# Side-chain changes in a nanobody designed against a four-helix bundle protein

The starting design is a 125-residue nanobody (VHH) that sits against the helices of a four-helix bundle protein from Bacteroidota. All structures and binding effects described here come from computer modelling, not from measurement.

Target sequence: MHNFRQLQIWKEGMAIAKATYLLINILPSKEKFGLISQISRCAVSVPSNVAEGSSRSSNKEFGHFLSIALGSLFELETQLLLSADLGFLTSEHIESLLTEIIQLQKKISTFKKTLI

Starting design: QVQLQESGGGLVQAGGSLRLSCAASGHTSSIEIVGWFRQAPGKEREFVGAILLKFGITSYADSVKDRFTISRDNAKNTVYLEMNNLKPEDTAVYYCAADNDLTLDLPDEDEYDYWGQGTQVTVSS

Predicted structure:
């Protein structure tokens, strides 16, 4: 249906995922099976669900996968904020990434509306 | 295209500090990654660290972690490498490199399209 590599929401999802993978190296190793694992899962889920949704034959199915990607962005935002509240990251570590996460949340929401 | 120019190299005593600059000119709006590499005499070029410009997020080689810091000034199209607690083994020509593809492998020098000419850093004991 779509060439997913041409989608801006996929490109931005990939950029966020790479940035997140680099950022979590700052987290303490004791969080390997805690926040590191959760943040990694959410970060990969964003572009993965955009790509999977784009392969579906209907706009309804595409919209469903975009909702999953959007949910992952909300989880990722929450987990980065929690990491800062726990003192594992500073506001300076996450502020640019959070800005891009929130922008992508808005872009995915808008893109979903075009599928109706 | 993109041109990169390093500056700030020189001679410094062990334990000292230097700040290198990598100034970009040309079509800089497409640059997503800047990496720093170094080459000591008779050795292969090695990765020092990189920054994702949009995010300000950095990654470092283990040998320089906690001593070197990469930062950016997007308004000036400049990336900095602040080197602290320098050791004689940090003596090398330092290169900045850039690319517009976020999918590249950060330590892999062959994936960077744009390169500066290098600046010499010499750390005396």
């Amino acid at each position: 249906m779509h060439n997913f590599r041409q989608l801006q929401i996929w490109k931005e999802g990939m950029a966020i995922a790479k940035a997140t993978y680099l950022l979590i190296n700052i987290l303490p190793s004791k969080e390997k099976f805690g926040l590191i694992s959760q943040i990694s899962r959410c970060a990969v889920s964003v572009p993965s669900n955009v790509a999977e949704g784009s392969s579906r034959s209907s706009n309804k199915e595409f919209g469903h996968f975009l909702s999953i990607a959007l949910g992952s962005l909300f989880e990722l935002e929450t987990q980065l904020l929690l990491s800062a509240d726990l003192g594992f990251l500073t506001s300076e570590h996450i502020e640019s990434l959070l800005t891009e996460i929130i922008q992508l949340q808005k872009k995915i929401s808008t893109f979903k509306k075009t599928l109706i | 295209q993109v041109q990169l120019q390093e500056s700030g190299g020189g001679l410094v005593q062990a334990g000292g500090s230097l700040r290198l600059s990598c100034a970009a000119s040309g079509h800089t709006s497409s640059i997503e990654i800047v990496g720093w590499f170094r080459q000591a005499p008779g050795k292969e070029r090695e990765f020092v660290g990189a920054i994702l410009l949009k995010f300000g997020i950095t990654s470092y080689a283990d040998s320089v972690k906690d001593r070197f810091t990469i930062s950016r000034d997007n308004a000036k199209n400049t990336v900095y490498l602040e080197m602290n607690n320098l050791k004689p083994e940090d003596t090398a020509v330092y290169y900045c490199a850039a690319d517009n593809d976020l999918t590249l492998d950060l330590p892999d020098e062959d994936e960077y399209d744009y390169w500066g000419q290098g600046t010499q850093v010499t750390v005396s004991s």

Residues are numbered sequentially along each chain, not by an antibody scheme. In CDR2, the nanobody's Leu52, Phe55 and Ile57 cover a largely nonpolar patch around the target's Ala19, while Lys54 pairs with the target's Glu100. In CDR3, Leu102, Leu104 and Leu106 gather around the target's Lys18. Every change is made to the nanobody, and each trial builds on the best design so far and is compared with it.

Trial 1. L106F replaces a CDR3 leucine that rests against the target's Lys18 and Leu22. The variant is predicted to bind the target worse and is set aside. It has no reliable modelled pose, so its contacts are unknown, but a rigid aromatic ring may fit less easily than leucine between these two side chains.

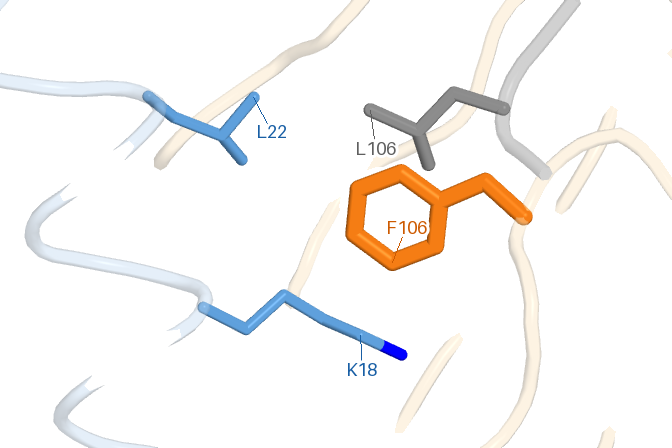
L106F beside the target's Lys18 and Leu22, with the old side chain in gray, the new one in orange and target residues in blue. The close-ups each come from a single predicted structure, whose polar contacts are dashed; only those that persist from model to model count as bonds in the text.

Trial 2. L52F alters a CDR2 leucine in contact with the target's Ala19 and Leu22. Its predicted effect on binding is unfavorable, and Leu52 stays. The model cannot place this variant with confidence. Alanine lets a partner approach the helix closely, and a larger ring here may hold the loop away.

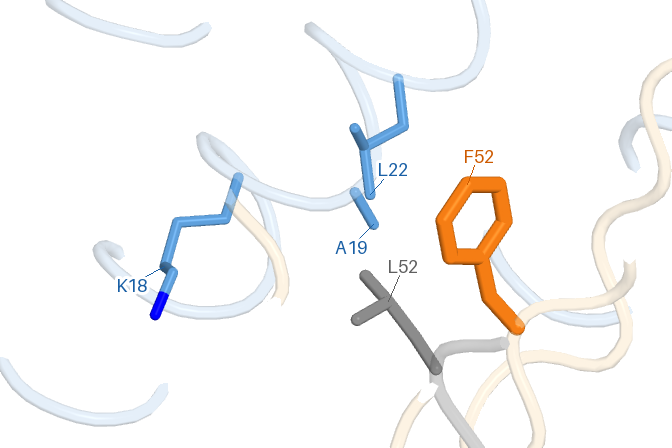
L52F with the target's Lys18, Ala19 and Leu22.

Trial 3. L52I+L102W changes the same leucine along with Leu102, which touches the target's Ala15 and makes a backbone hydrogen bond to its Lys18. Predicted affinity turns out lower, and neither change is kept. No dependable pose emerges. The bulk of tryptophan or the earlier branching of isoleucine could be responsible, and the trial does not separate them.

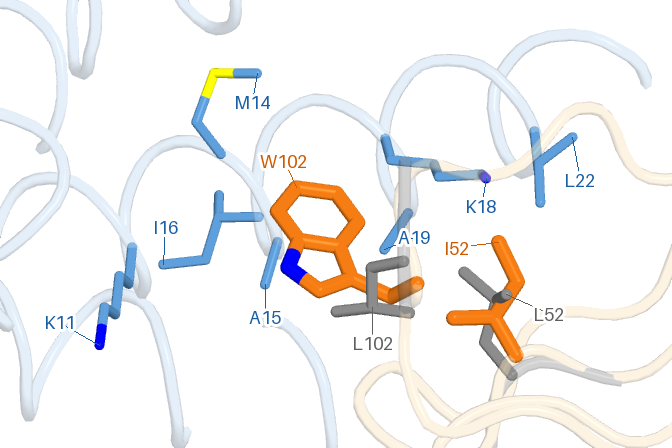
L52I+L102W laid onto the earlier design's pose, near target residues including Ala15, Lys18, Ala19 and Leu22.

Trial 4. K54R replaces the CDR2 lysine that lies against the target's Glu100 and forms a salt bridge with it. Following the change, the complex is predicted to be more stable, and this becomes the best design so far. Arg54 forms salt bridges with both Glu12 and Glu100 of the target. Its broad guanidinium group probably spans two carboxylates more readily than lysine's single amino group can.

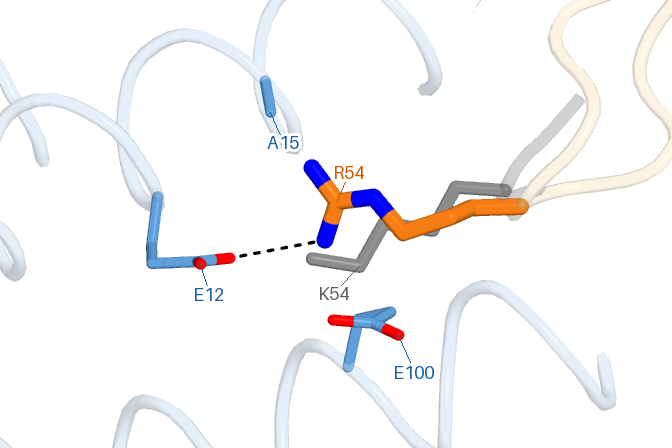
K54R with the target's Glu12, Ala15 and Glu100.

Trial 5. F55Q changes the CDR2 residue with the widest reach, a phenylalanine touching the target's Ala15, Ile16, Ala19, Leu97 and Glu100. Against the best design so far, the computed outcome is strongly negative for binding, so Phe55 remains. The variant finds no convincing pose. A flexible, polar amide is probably a poor substitute for a flat hydrophobic ring in this mostly nonpolar hollow.

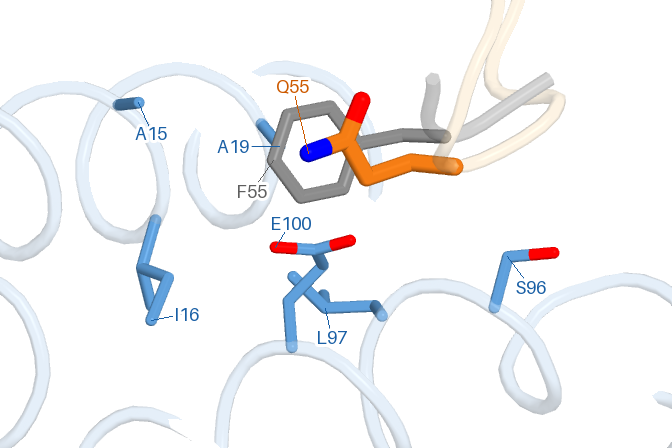
F55Q among the target's Ala15, Ile16, Ala19, Ser96, Leu97 and Glu100.

Trial 6. L102V+T103E alters two CDR3 neighbors. Leu102 touches the target's Ala15 and hydrogen bonds through its backbone to Lys18, while Thr103 only grazes the target's Met14 and Lys18. The mutant's predicted binding is enhanced, and both changes are carried forward with Arg54. Val102 retains the leucine's contacts, and Glu103 lies against the target's Met14 and forms a hydrogen bond to the backbone of its Ala15. The longer reach of glutamate is a plausible source of the gain, although neither change is tested alone.

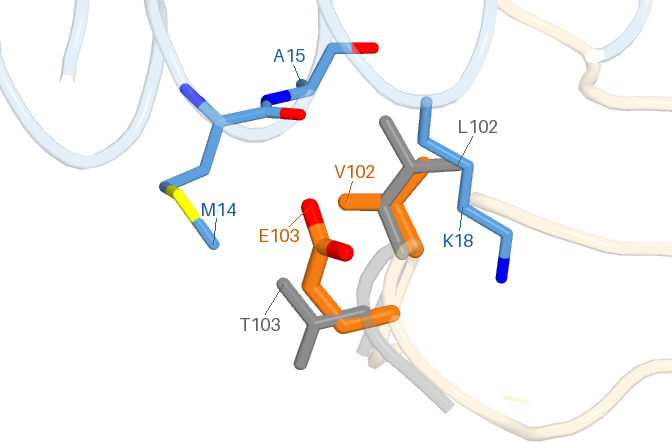
L102V+T103E with the target's Met14, Ala15 and Lys18.

Trial 7. F55I+S59V replaces the ring lying among the target's Ala15, Ile16, Ala19, Leu97 and Glu100, together with a CDR2 serine that just brushes the target's Leu22. This variant is predicted to bind much worse and is dropped. Its position on the target is uncertain. Isoleucine is hydrophobic but may not fill the space as the ring does, though Val59 could also contribute to the loss.

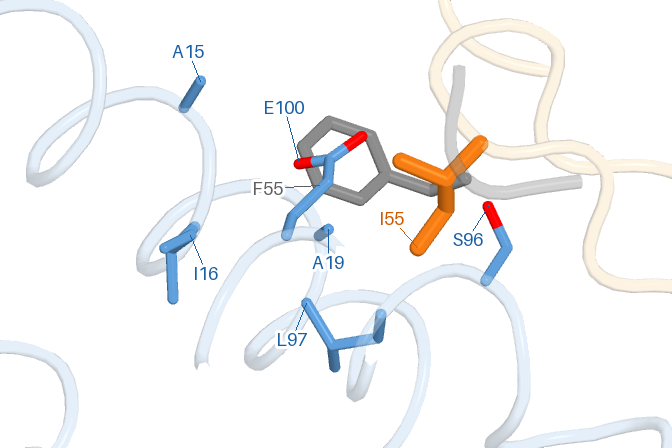
F55I among the target's Ala15, Ile16, Ala19, Ser96, Leu97 and Glu100.

Trial 8. R54K+I57L changes Arg54, which in the current model pairs with the target's Glu100, and Ile57, which contacts the target's Ala19, Leu22 and Leu97. The predicted effect is strongly unfavorable, and the pair is not retained. There is no trustworthy pose to inspect. Restoring lysine undoes an earlier gain, and leucine's different branching may also disturb the packing at position 57, but their shares are unknown.

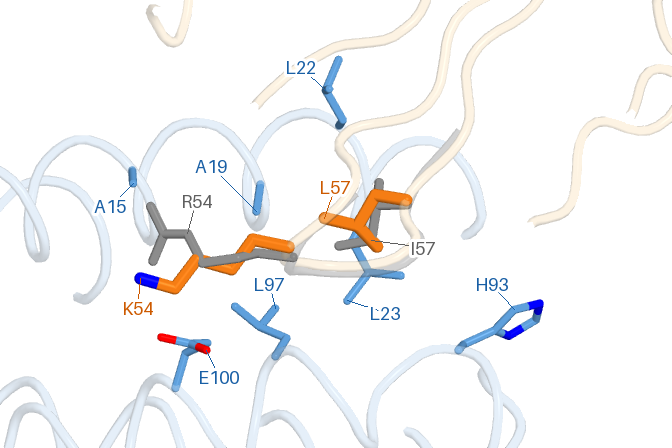
R54K+I57L laid onto the earlier design's pose, near target residues including Ala19, Leu22, Leu23, Leu97 and Glu100.

Trial 9. L52F returns, now in the design carrying Arg54, Val102 and Glu103, where Leu52 still contacts the target's Ala19 and Leu22. Predicted affinity turns out far lower, and leucine is kept. Again the model settles on no clear pose. A loss in two backgrounds suggests that the ring itself is a poor fit at this position.

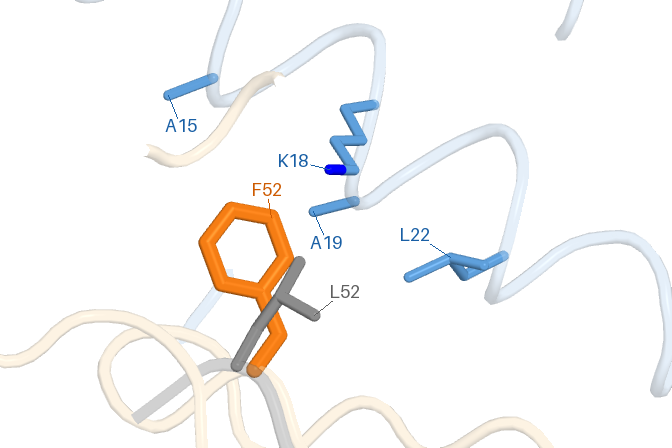
L52F with the target's Ala15, Lys18, Ala19 and Leu22.

Trial 10. L52V+F55Y alters both side chains that flank the target's Ala19, with Leu52 also reaching its Leu22 and Phe55 its Ala15, Ile16, Leu97 and Glu100. The resulting complex is predicted to be much less stable, and both changes are discarded. The variant cannot be positioned reliably. Valine may fall short of the helix, or tyrosine's hydroxyl may lack room or a partner in the hollow.

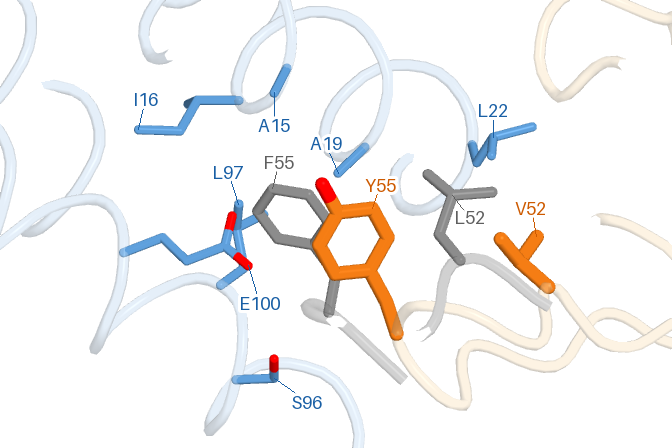
L52V+F55Y near target residues including Ala15, Ile16, Ala19, Leu22, Leu97 and Glu100.

Trial 11. R54F+F55Y replaces the arginine paired with the target's Glu100 and the adjacent phenylalanine in the hollow by the target's Ile16 and Leu97. The computed outcome is strongly negative for binding, leaving the best design so far unchanged. No credible pose is found. Phenylalanine cannot form a salt bridge, which offers one explanation. Tyr55 has now appeared in two large losses, but never by itself.

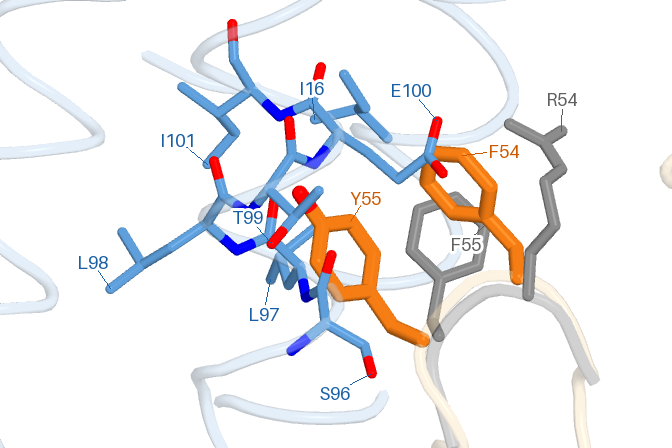
R54F+F55Y laid onto the earlier design's pose, near target residues including Ile16, Ser96, Leu97 and Glu100.

Trial 12. L104F changes a CDR3 residue whose only steady contact is a backbone hydrogen bond to the target's Lys18. The mutant's predicted binding is greatly diminished, and it is not carried forward. Phe104 lies against that lysine, but the hydrogen bond disappears. Glu103 also loses its contacts with the target's Met14 and Ala15, and Ile57 parts from the target's Leu97. Accommodating the ring appears to shift the nanobody at the expense of both loops.

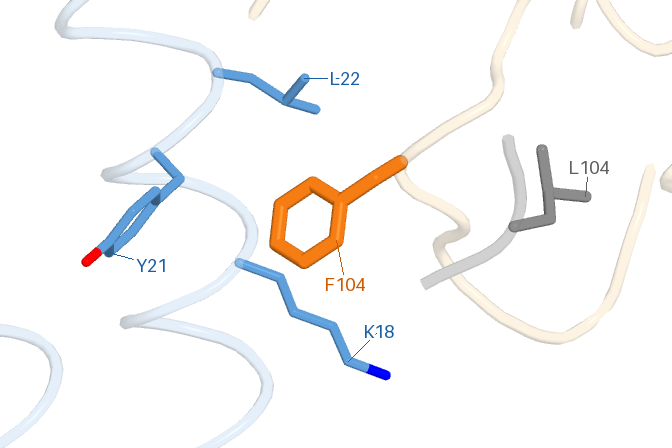
L104F with the target's Lys18, Tyr21 and Leu22, the old binder laid onto the new pose.

Trial 13. I57V removes one carbon from the side chain touching the target's Ala19, Leu22 and Leu97. The variant is predicted to bind better and becomes the best design so far. Val57 contacts the target's Leu22 and Leu23 instead. The contacts alone do not explain the gain, but a shorter side chain with the same branching may let CDR2 settle more comfortably.

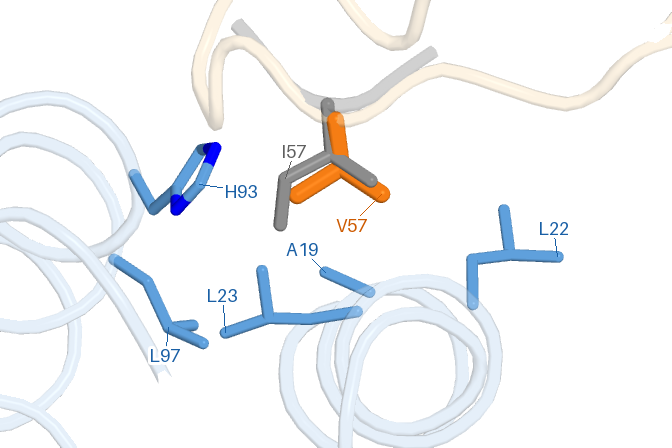
I57V with the target's Ala19, Leu22, Leu23, His93 and Leu97.

Trial 14. R54K is now made alone, in a design where Arg54 bridges the target's Glu12 and Glu100. Its predicted effect is unfavorable, so arginine stays. Lys54 still touches the target's Glu100 but makes neither salt bridge. This mirrors trial 4 and suggests that the shape and reach of the charged group matter as well as its sign.

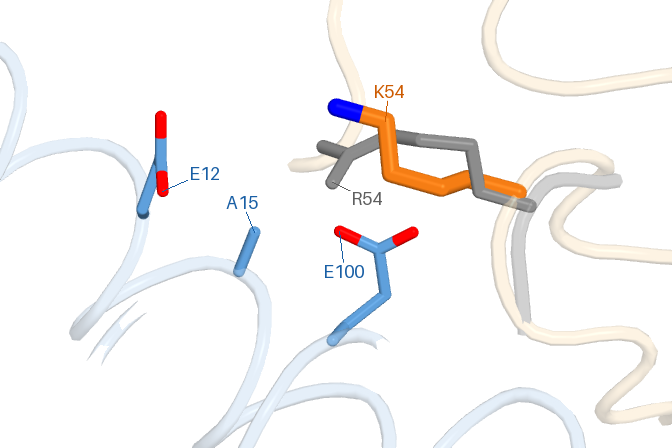
R54K with the target's Glu12, Ala15 and Glu100.

Trial 15. L104T puts a small polar residue at the position that hydrogen bonds through its backbone to the target's Lys18. Predicted affinity turns out about the same, and Leu104 is retained. Thr104 makes the same bond. Together with trial 12, this suggests that the side chain can vary provided the backbone stays in place.

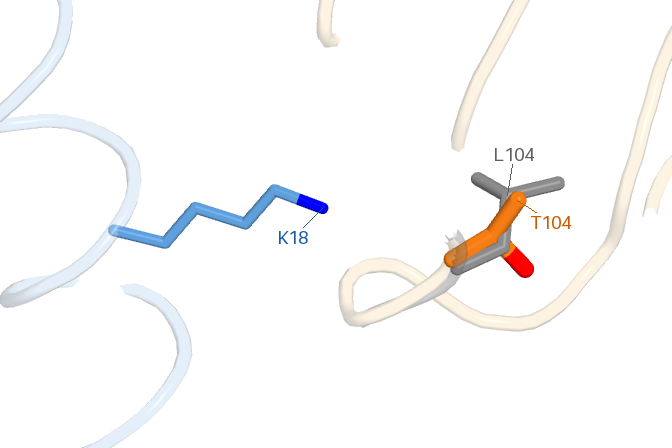
L104T beside the target's Lys18.

Trial 16. D101E lengthens a CDR3 aspartate that has no steady contact with the target. Following the change, the complex is predicted to be much less stable, and Asp101 is kept. Glu101 makes no steady contact either, so the contacts do not account for the loss. Aspartate may help shape the loop that presents residues 102 to 104.

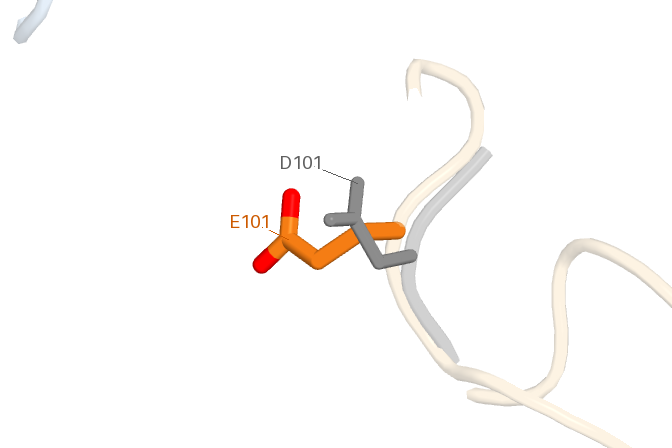
D101E, with no target residue close enough to be drawn.

Trial 17. D105E+E111K alters two acidic CDR3 residues, neither in lasting contact with the target. The computed outcome is essentially flat for binding, and the changes are not adopted. Both new side chains also stay clear of the target, which probably explains the indifference to a charge reversal. Val57 gains a contact with the target's Ala19, without evident benefit.

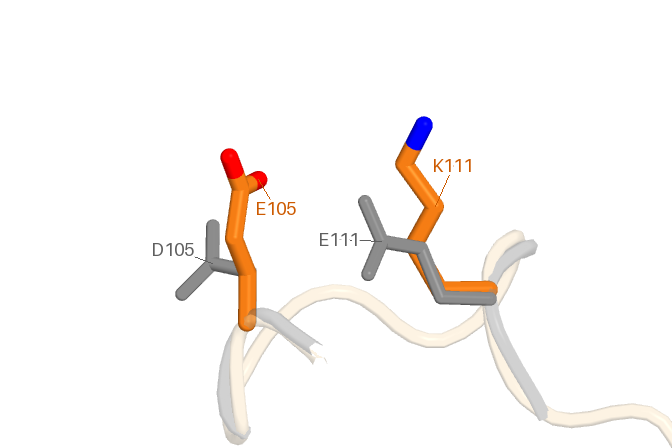
D105E+E111K, with no target residue near enough to be shown.

The best design overall is that of trial 13, which carries K54R+I57V+L102V+T103E. It is predicted to bind far better than the starting design, and its interface is modelled with confidence.

Final design: QVQLQESGGGLVQAGGSLRLSCAASGHTSSIEIVGWFRQAPGKEREFVGAILLRFGVTSYADSVKDRFTISRDNAKNTVYLEMNNLKPEDTAVYYCAADNDVELDLPDEDEYDYWGQGTQVTVSS

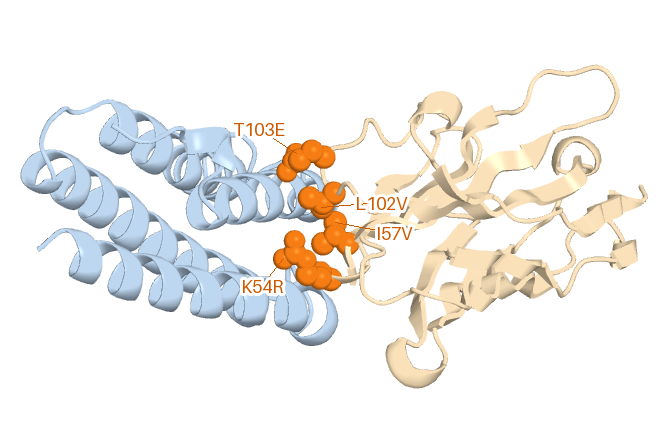
The whole final complex, with the target in pale blue, the nanobody in pale orange and the side chains that differ from the start as orange spheres.

On this target, the predictions favor a closely fitted hydrophobic CDR2 with a positive charge at its edge. That means phenylalanine at 55 for the hollow formed by the target's Ala15, Ile16, Ala19, Leu97 and Glu100, leucine at 52 against its Lys18, Ala19 and Leu22, and a compact valine at 57 against its Leu22 and Leu23. Arginine is preferred to lysine at 54, where it can engage the target's Glu12 and Glu100 together. The framework's Arg72, never varied, adds a hydrogen bond to the target's Ser96.

In CDR3, the predictions favor keeping the backbone hydrogen bonds from positions 102 and 104 to the target's Lys18. Val102 and Glu103 are favored as a pair beside the target's Met14 and Ala15, and either leucine or threonine serves at 104. The changes to avoid are phenylalanine at 52, 104 or 106, replacement of Phe55, loss of Arg54, and lengthening of Asp101, even though that residue makes no steady contact with the target.